# A minibinder against a HicB family antitoxin

The binder covers an acidic surface, studded with aromatic rings, on the toxin-antitoxin system HicB family antitoxin of *Eggerthella sinensis*. The site runs from a helix across neighboring loops onto a set of strands.

Target sequence, possibly one domain of the protein: MNVGNALRYRGYTALVSYDAEGGYLFGNVAGMRDAIYFEGDNASEIVQSFHAAVDDYLAFCEEKGKNPEKPFKGTFNVRVGAELHERAALKAAERNESLNQFVIEALAAAV

Starting binder: SEDEELWSALMEARRVYDAMLRAERAGKPMSFEEFAEALEERLKDYKSESAKKVLRAAKKVAKQGHKNPKEFGEALKAEYRKVIRQ

Modelled complex:
Amino acid sequence: MNVGNALRYRGYTALVSYDAEGGYLFGNVAGMRDAIYFEGDNASEIVQSFHAAVDDYLAFCEEKGKNPEKPFKGTFNVRVGAELHERAALKAAERNESLNQFVIEALAAAV
Amino acid sequence: SEDEELWSALMEARRVYDAMLRAERAGKPMSFEEFAEALEERLKDYKSESAKKVLRAAKKVAKQGHKNPKEFGEALKAEYRKVIRQ
Repeated sequence: MNVGNALRYRGYTALVSYDAEGGYLFGNVAGMRDAIYFEGDNASEIVQSFHAAVDDYLAFCEEKGKNPEKPFKGTFNVRVGAELHERAALKAAERNESLNQFVIEALAAAV
Repeated sequence: SEDEELWSALMEARRVYDAMLRAERAGKPMSFEEFAEALEERLKDYKSESAKKVLRAAKKVAKQGHKNPKEFGEALKAEYRKVIRQ
């Protein structure tokens, strides 16, 4: 799956943003609670900074004996509201599918 | 637990440091004293001795007279290694 401005390294993914006020590139690793920030002035620097930030995070975890957080665990909670919940459940039933399977298929088609 | 609160406090310190780096690039640099104040606010509800050590380490380094955020960050990292080894 292609995601614009995405960087990938050692199992971590980050989106790159541009800060118009400061005139620089920055990002945080996606899909996790622990903070991994990076910044740079151009495309080459932002990639180098991303790699260094991930390497530093993993080294810090190892030094502390902490198991590094894995991003995108495959589960998440959403609040869809009662109306959408009902519509999705009825549609899944029409297809002879669980609600979970229906949601997976819908997400797969959208991304 | 105390280990979870310690890790959380360390991550808050990293978030404030990241904000300091961004503030510098925006032309609105954060002083090292302001760093310690921001961290104190983020940790005000933390109860563990380990979290208090994280804040004390930040206040200590903030008074050491470092020249720039990079030098400050290295000194802070060194102090936090002492905290995690206790």

The binder's helix 1 spans the site, while its helix 4 meets the target helix. All structures and outcomes described here come from a model's predictions, and none from experiment. Each variant is built on and compared with the working design, the best so far. Residues belong to the binder unless marked as the target's.

## Contacts with the target's helix, loops and strands

What does p.Leu10Met/p.Leu21Arg/p.Arg81Lys do to the starting design? Predicted binding is greatly reduced. Originally, Leu10 rests on target Phe60, Leu21 grazes target Tyr37 and Glu39, and Arg81 forms a salt bridge with target Glu63. The variant cannot be placed reliably on the target, and no single mutation can be blamed.

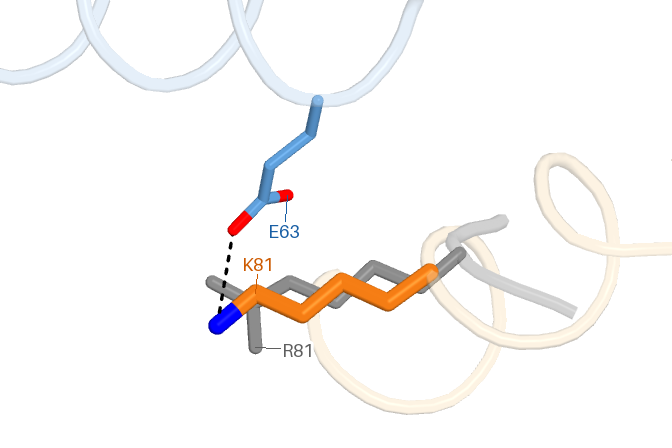
The mutation p.Arg81Lys beside target Glu63, with the old side chain gray, the new one orange and the target blue. These views use one predicted model apiece and draw its polar contacts as dashes; the text follows the consensus of the predictions, so the two can differ.

How does p.Asp18Gln fare? It ranks far worse. Asp18 lies against target Tyr37, and with glutamine no dependable binding arrangement emerges. Removing a negative charge might seem suited to an acidic surface, so the longer side chain may be the difficulty, though the contacts do not settle this.

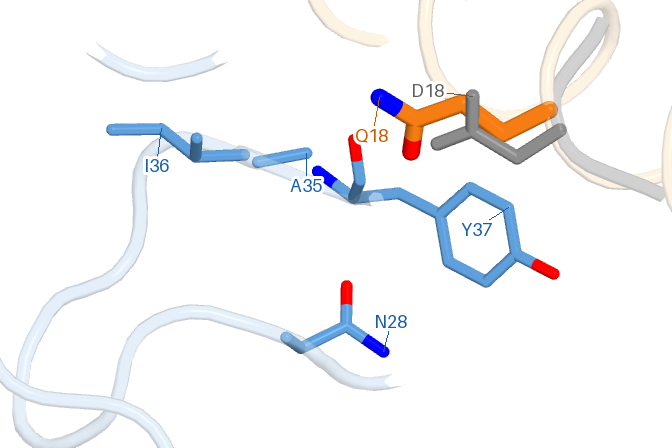
The mutation p.Asp18Gln with target Asn28, Ala35, Ile36 and Tyr37.

What follows from p.Leu6Val? The variant is predicted to bind worse. Leu6 only brushes target Lys64, and the shorter valine makes no lasting contact. Farther along, Arg22 loses its hydrogen bond to target Tyr24. Valine branches near the backbone and suits helices less well, which might disturb helix 1.

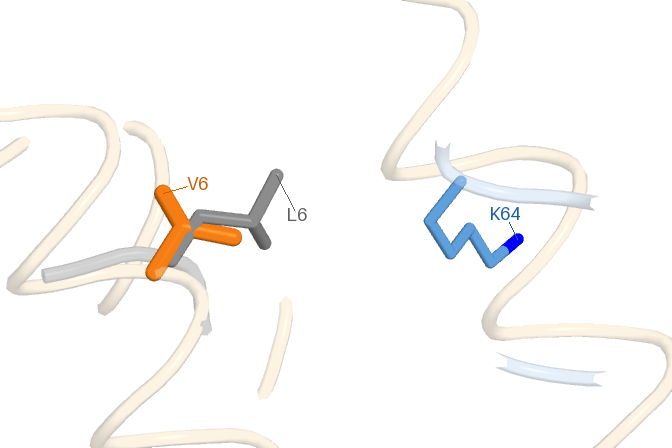
The mutation p.Leu6Val beside target Lys64.

What is the effect of p.Arg15Gln? The predicted effect is strongly negative. Arg15 hydrogen-bonds to the backbone of target Arg33 and lies against target Ala35. Glutamine can also donate hydrogen bonds, but the variant's placement is uncertain, perhaps because reaching this loop takes arginine's length.

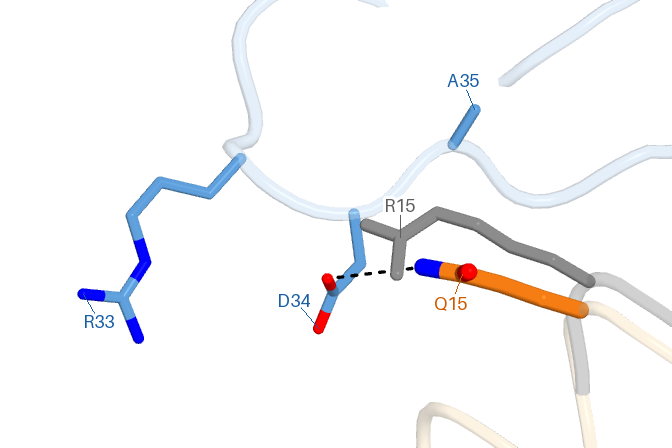
The mutation p.Arg15Gln with target Arg33, Asp34 and Ala35.

On helix 4, how does p.Lys77Tyr compare? It ranks much worse. Lys77 pairs with target Asp56, a salt bridge that neutral tyrosine cannot make. The lost charge or the ring's bulk could explain why no convincing complex is modelled.

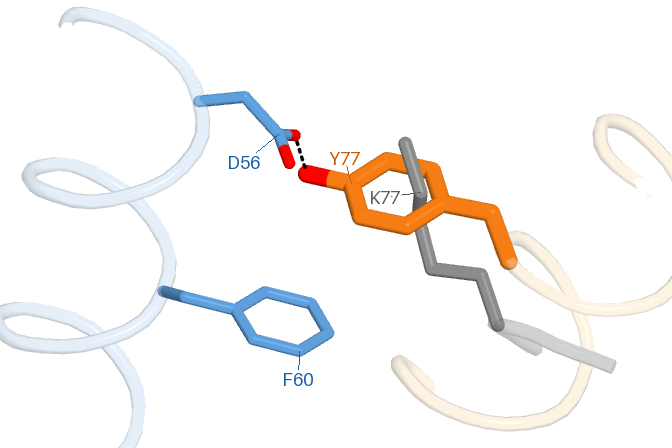
The mutation p.Lys77Tyr with target Asp56 and Phe60.

What happens with p.Arg25Ile? Predicted binding is sharply reduced. Arg25 lies along target Tyr24 and Glu39 while forming salt bridges with target Glu39 and Asp41. Isoleucine offers hydrocarbon without the reach or charge, a likely reason the variant finds no clear position.

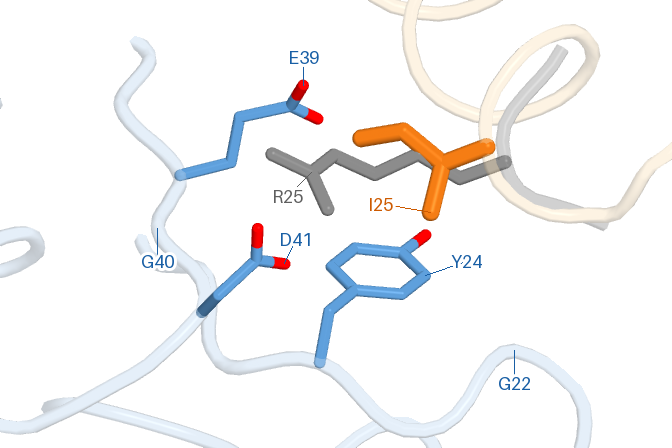
The mutation p.Arg25Ile, overlaid on the earlier pose, with target Tyr24, Glu39 and Asp41.

Where does p.Trp7Asn rank? Far worse than the working design. Trp7 hydrogen-bonds to target Asp34 and nestles against target Phe60, Cys61, Lys64 and Lys66. Small, polar asparagine probably cannot replace that broad ring surface, and the model gives no reliable complex.

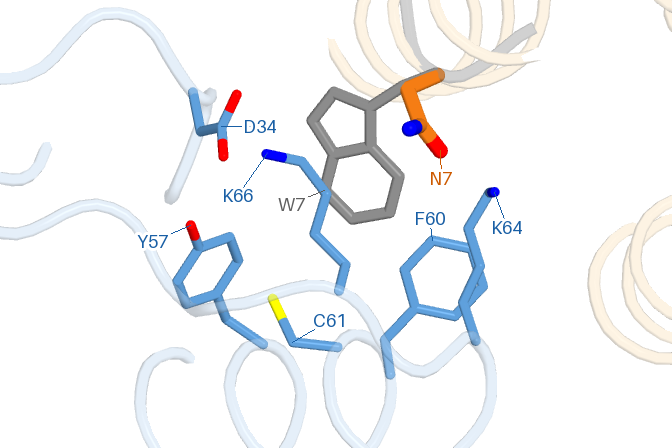
The mutation p.Trp7Asn, overlaid on the earlier pose, with target Asp34, Phe60, Cys61, Lys64 and Lys66.

What comes of p.Leu10Glu/p.Arg14Gln/p.Arg22Leu? Predicted binding is about unchanged. Position 10 loses its packing with target Phe60, and position 14 its salt bridge to target Asp56. Arg22 pairs with target Asp19, hydrogen-bonds to target Tyr24 and touches target Phe26 and Tyr37, whereas Leu22 sits against target Asn28, Ala35 and Tyr37. The binder docks differently, which may offset the losses, so these residues could still matter in the original arrangement. The variant is not carried forward.

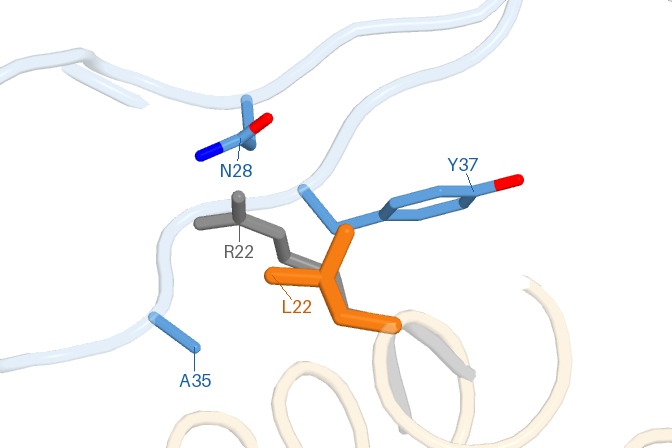
The mutation p.Arg22Leu, with the old binder overlaid on the new pose, near target Asn28, Ala35 and Tyr37.

## The rim and center of the interface

How does p.Leu21Gln/p.Arg25Met/p.Arg85Met perform? It is predicted to bind much worse, with no trustworthy placement. Methionine is long but neutral, so it can replace neither Arg25's salt bridges to target Glu39 and Asp41 nor Arg85's to target Glu63. Charge loss is a plausible cause, although the change at lightly contacting Leu21 may contribute.

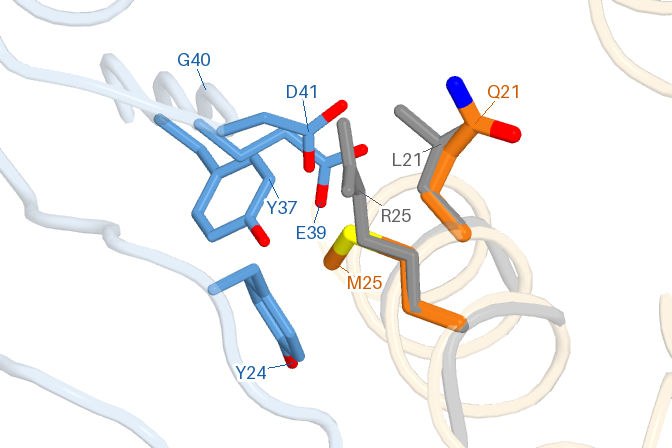
The mutations p.Leu21Gln/p.Arg25Met, overlaid on the earlier pose, with target Tyr24, Tyr37, Glu39 and Asp41.

What does p.Leu6Asn do? Predicted binding is reduced, and the binder's position becomes uncertain. Leucine's faint contact with target Lys64 hardly explains this. Asparagine, like valine, is a poorer helix former than leucine, so both results may reflect the stability of helix 1.

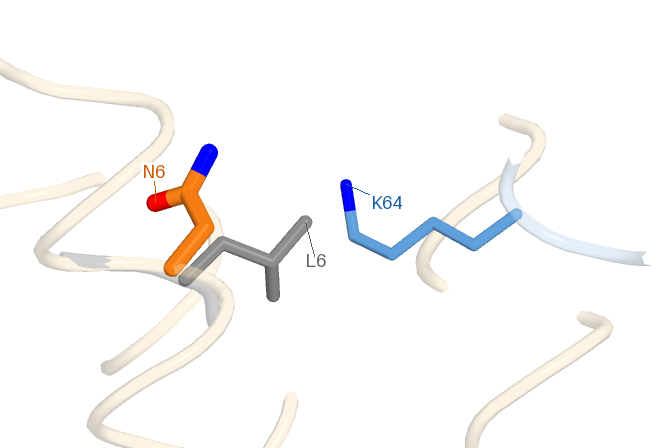
The mutation p.Leu6Asn, overlaid on the earlier pose, beside target Lys64.

How does p.Arg14Asn turn out? Its predicted effect is strongly negative. Short, neutral asparagine cannot keep Arg14's salt bridge to target Asp56, and no clear complex emerges. The bridge probably supports the starting arrangement, since the earlier Gln14 variant holds its rank with other mutations and a different docking.

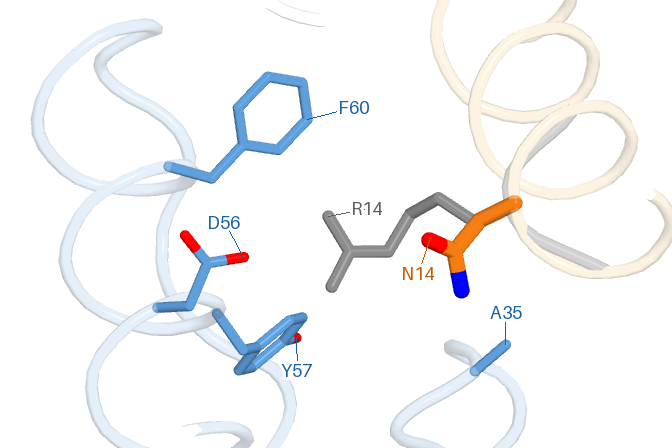
The mutation p.Arg14Asn, overlaid on the earlier pose, with target Ala35, Asp56, Tyr57 and Phe60.

What is the result of p.Leu21Ile/p.Lys77Asp/p.Arg85Tyr? The variant ranks far worse and cannot be positioned with confidence. It removes the positive partners of target Asp56 and Glu63 and reshapes the side chain near target Tyr37. Asp77 may also repel target Asp56, but the individual effects cannot be separated.

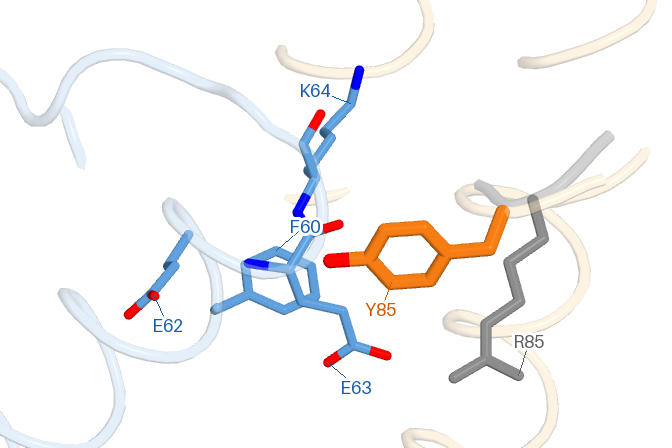
The mutation p.Arg85Tyr, overlaid on the earlier pose, with target Phe60, Glu62, Glu63 and Lys64.

How does p.Leu21Phe affect the design? Predicted binding is greatly reduced. Leu21 only skims target Tyr37 and Glu39, yet phenylalanine leaves the binding arrangement unresolved. A larger, rigid ring may not fit here: a light contact need not mean spare room.

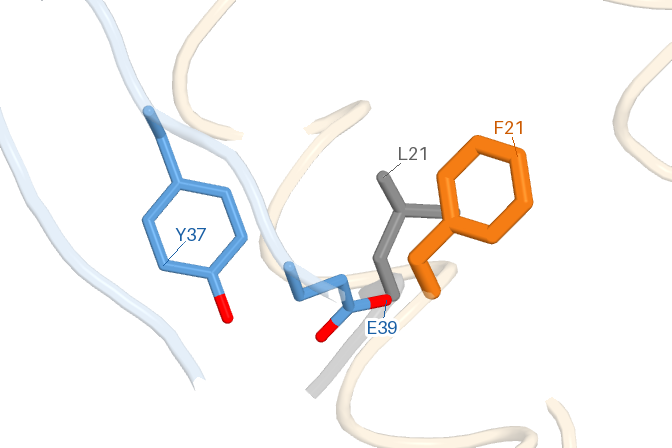
The mutation p.Leu21Phe with target Tyr37 and Glu39.

What about p.Trp7Tyr/p.Arg81Val/p.Ile84Ala? This variant is predicted to bind far worse and has no dependable placement. Each mutation shrinks a side chain facing the target helix: Trp7 at target Phe60 and Cys61, Arg81 paired with target Glu63, and Ile84 against target Glu63 and Lys64. Lost packing and lost charge may both contribute.

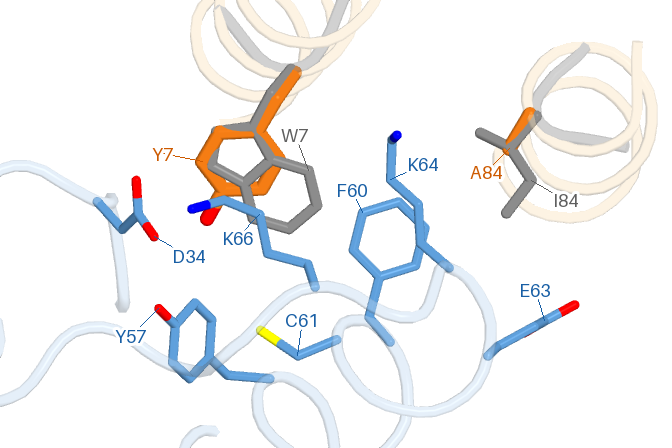
The mutations p.Trp7Tyr/p.Ile84Ala, overlaid on the earlier pose, with target Asp34, Phe60, Glu63 and Lys64.

Where does p.Leu21Ala/p.Arg22Ser/p.Arg25Lys stand? It ranks much worse, and its docking is uncertain. Alanine trims the side chain near target Tyr37, while serine lacks Arg22's charge for target Asp19 and its reach across the aromatic rings. Lys25 keeps a positive charge for target Glu39 and Asp41 but lacks arginine's flat, hydrogen-bonding head. Any of these could matter.

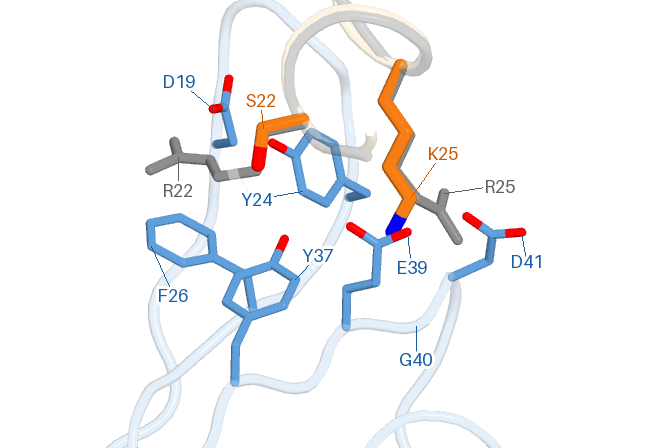
The mutations p.Arg22Ser/p.Arg25Lys, overlaid on the earlier pose, with target Asp19, Tyr24, Phe26, Tyr37, Glu39 and Asp41.

## The binder's body and the ends of helix 1

In helix 3, what does p.Val61Ala do? Predicted binding is improved, and this variant replaces the start as the working design. Neither side chain makes lasting contact with the target, but the binder shifts. Asp3 now meets target Lys64 and Leu6 meets target Phe60, while Glu4 approaches the like-charged target Asp34. Trp7 loses its contacts with target Asp34 and Cys61. This mixed exchange does not explain the gain, which may arise indirectly from the binder's own packing.

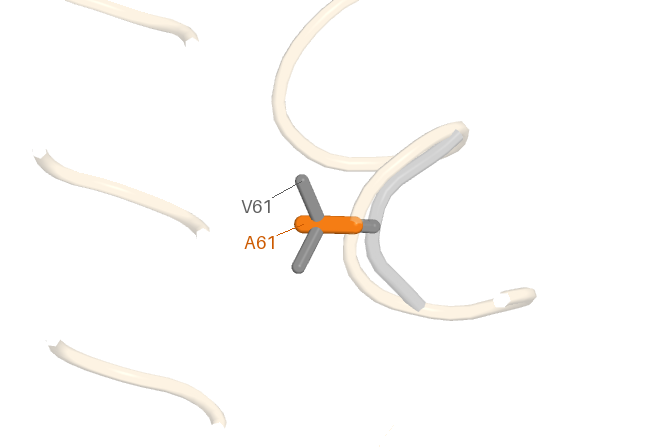
The mutation p.Val61Ala, with the old binder overlaid on the new pose and no target residue close enough to draw.

How does p.Ala26Arg fare on this background? The predicted effect is strongly negative. Ala26 has no stable target contact, whereas Arg26 forms salt bridges with target Asp19 and Glu21. The binder shifts: Trp7 regains target Asp34 and Cys61, Glu4 leaves target Asp34, and Asp3 loses its packing and salt bridge with target Lys64. Much of this looks favorable, so the contacts do not account for so large a drop.

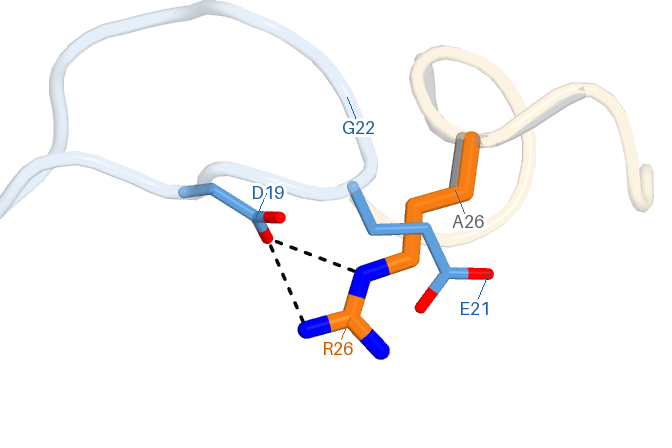
The mutation p.Ala26Arg, with the old binder overlaid on the new pose, near target Asp19, Glu21 and Gly22.

What happens with p.Leu6Gln/p.Asp18Ala/p.Ala26Arg? The variant is predicted to bind better and becomes the working design. Gln6 trades leucine's packing against target Phe60 for a hydrogen bond to target Lys64. Asp18, which in the preceding working design sits against the like-charged target Glu39, gives way to an alanine touching target Tyr37. Arg26 again pairs with target Asp19 and Glu21.

As the binder shifts, Trp7 recovers target Asp34 and Cys61 but loses a hydrogen bond to the backbone of target Ala35. Glu4 leaves target Asp34, and Asp3 stops packing against target Lys64. Since Arg26 alone ranks far worse, the difference involves Gln6, Ala18 or both. Relief of repulsion by a small side chain at position 18 is plausible, but no variant isolates it.

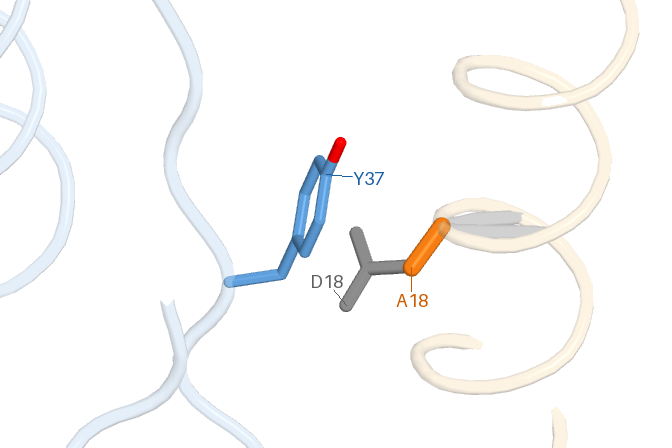
The mutation p.Asp18Ala, with the old binder overlaid on the new pose, beside target Tyr37.

What follows from p.Met11Ala/p.Arg26Glu/p.Arg85Lys? Predicted binding is reduced, so the working design stays. Met11 rests against target Asp34 and Ala35, while Ala11 scarcely reaches the latter. Glu26 gives up the salt bridges to target Asp19 and Glu21 and only grazes target Gly22. Lys85 touches target Glu63 without arginine's salt bridge. The binder shifts, and Trp7 exchanges target Asp34 and Cys61 for the backbone of target Ala35. New packing of Asp3 against target Lys64 and Gln6 against target Phe60 apparently fails to offset the combined losses.

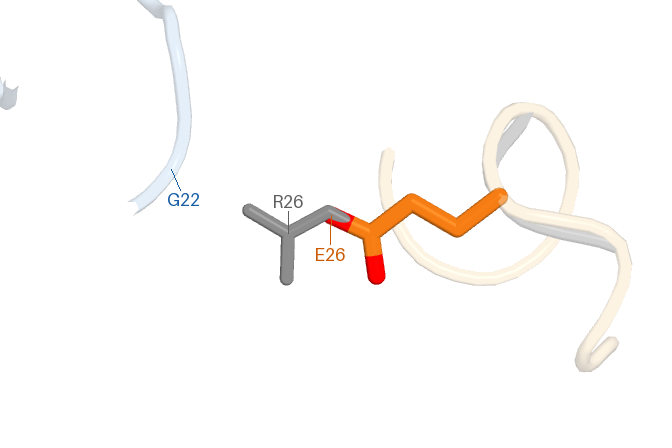
The mutation p.Arg26Glu, with the old binder overlaid on the new pose, beside target Gly22.

## The whole interface

The best design carries p.Leu6Gln/p.Asp18Ala/p.Ala26Arg/p.Val61Ala. It ranks far better than the start, and its interface is modelled with confidence.

Its sequence: SEDEEQWSALMEARRVYAAMLRAERRGKPMSFEEFAEALEERLKDYKSESAKKVLRAAKKAAKQGHKNPKEFGEALKAEYRKVIRQ

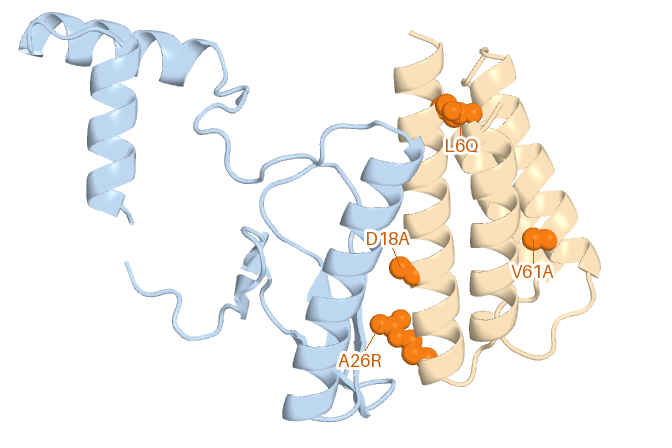
The final complex, with the target pale blue, the binder pale orange and side chains that differ from the start as orange spheres.

The predictions favor long, positive side chains facing the target's acids, combined with packing against its rings. At the target helix, they favor tryptophan at position 7, joined around target Phe60 by Leu10, Tyr80 and Ile84. Lys77 pairs with target Asp56, and Arg81 and Arg85 with target Glu63. Arg14 and Arg15 reach the loop backbone at target Ala35 and Arg33, respectively. Over the strands, Arg22 and Arg25 supply both charge and packing. Single mutations support Trp7, Arg14, Arg15, Arg25 and Lys77 most directly.

The predictions also favor alanine at position 61, away from the target, and Gln6, Ala18 and Arg26 as a set. They disfavor shrinking Trp7, removing the established positive charges one at a time, and placing valine or asparagine at position 6, glutamine at 18 or phenylalanine at 21. They also disfavor adding Arg26 without its companion mutations, despite the salt bridges it makes.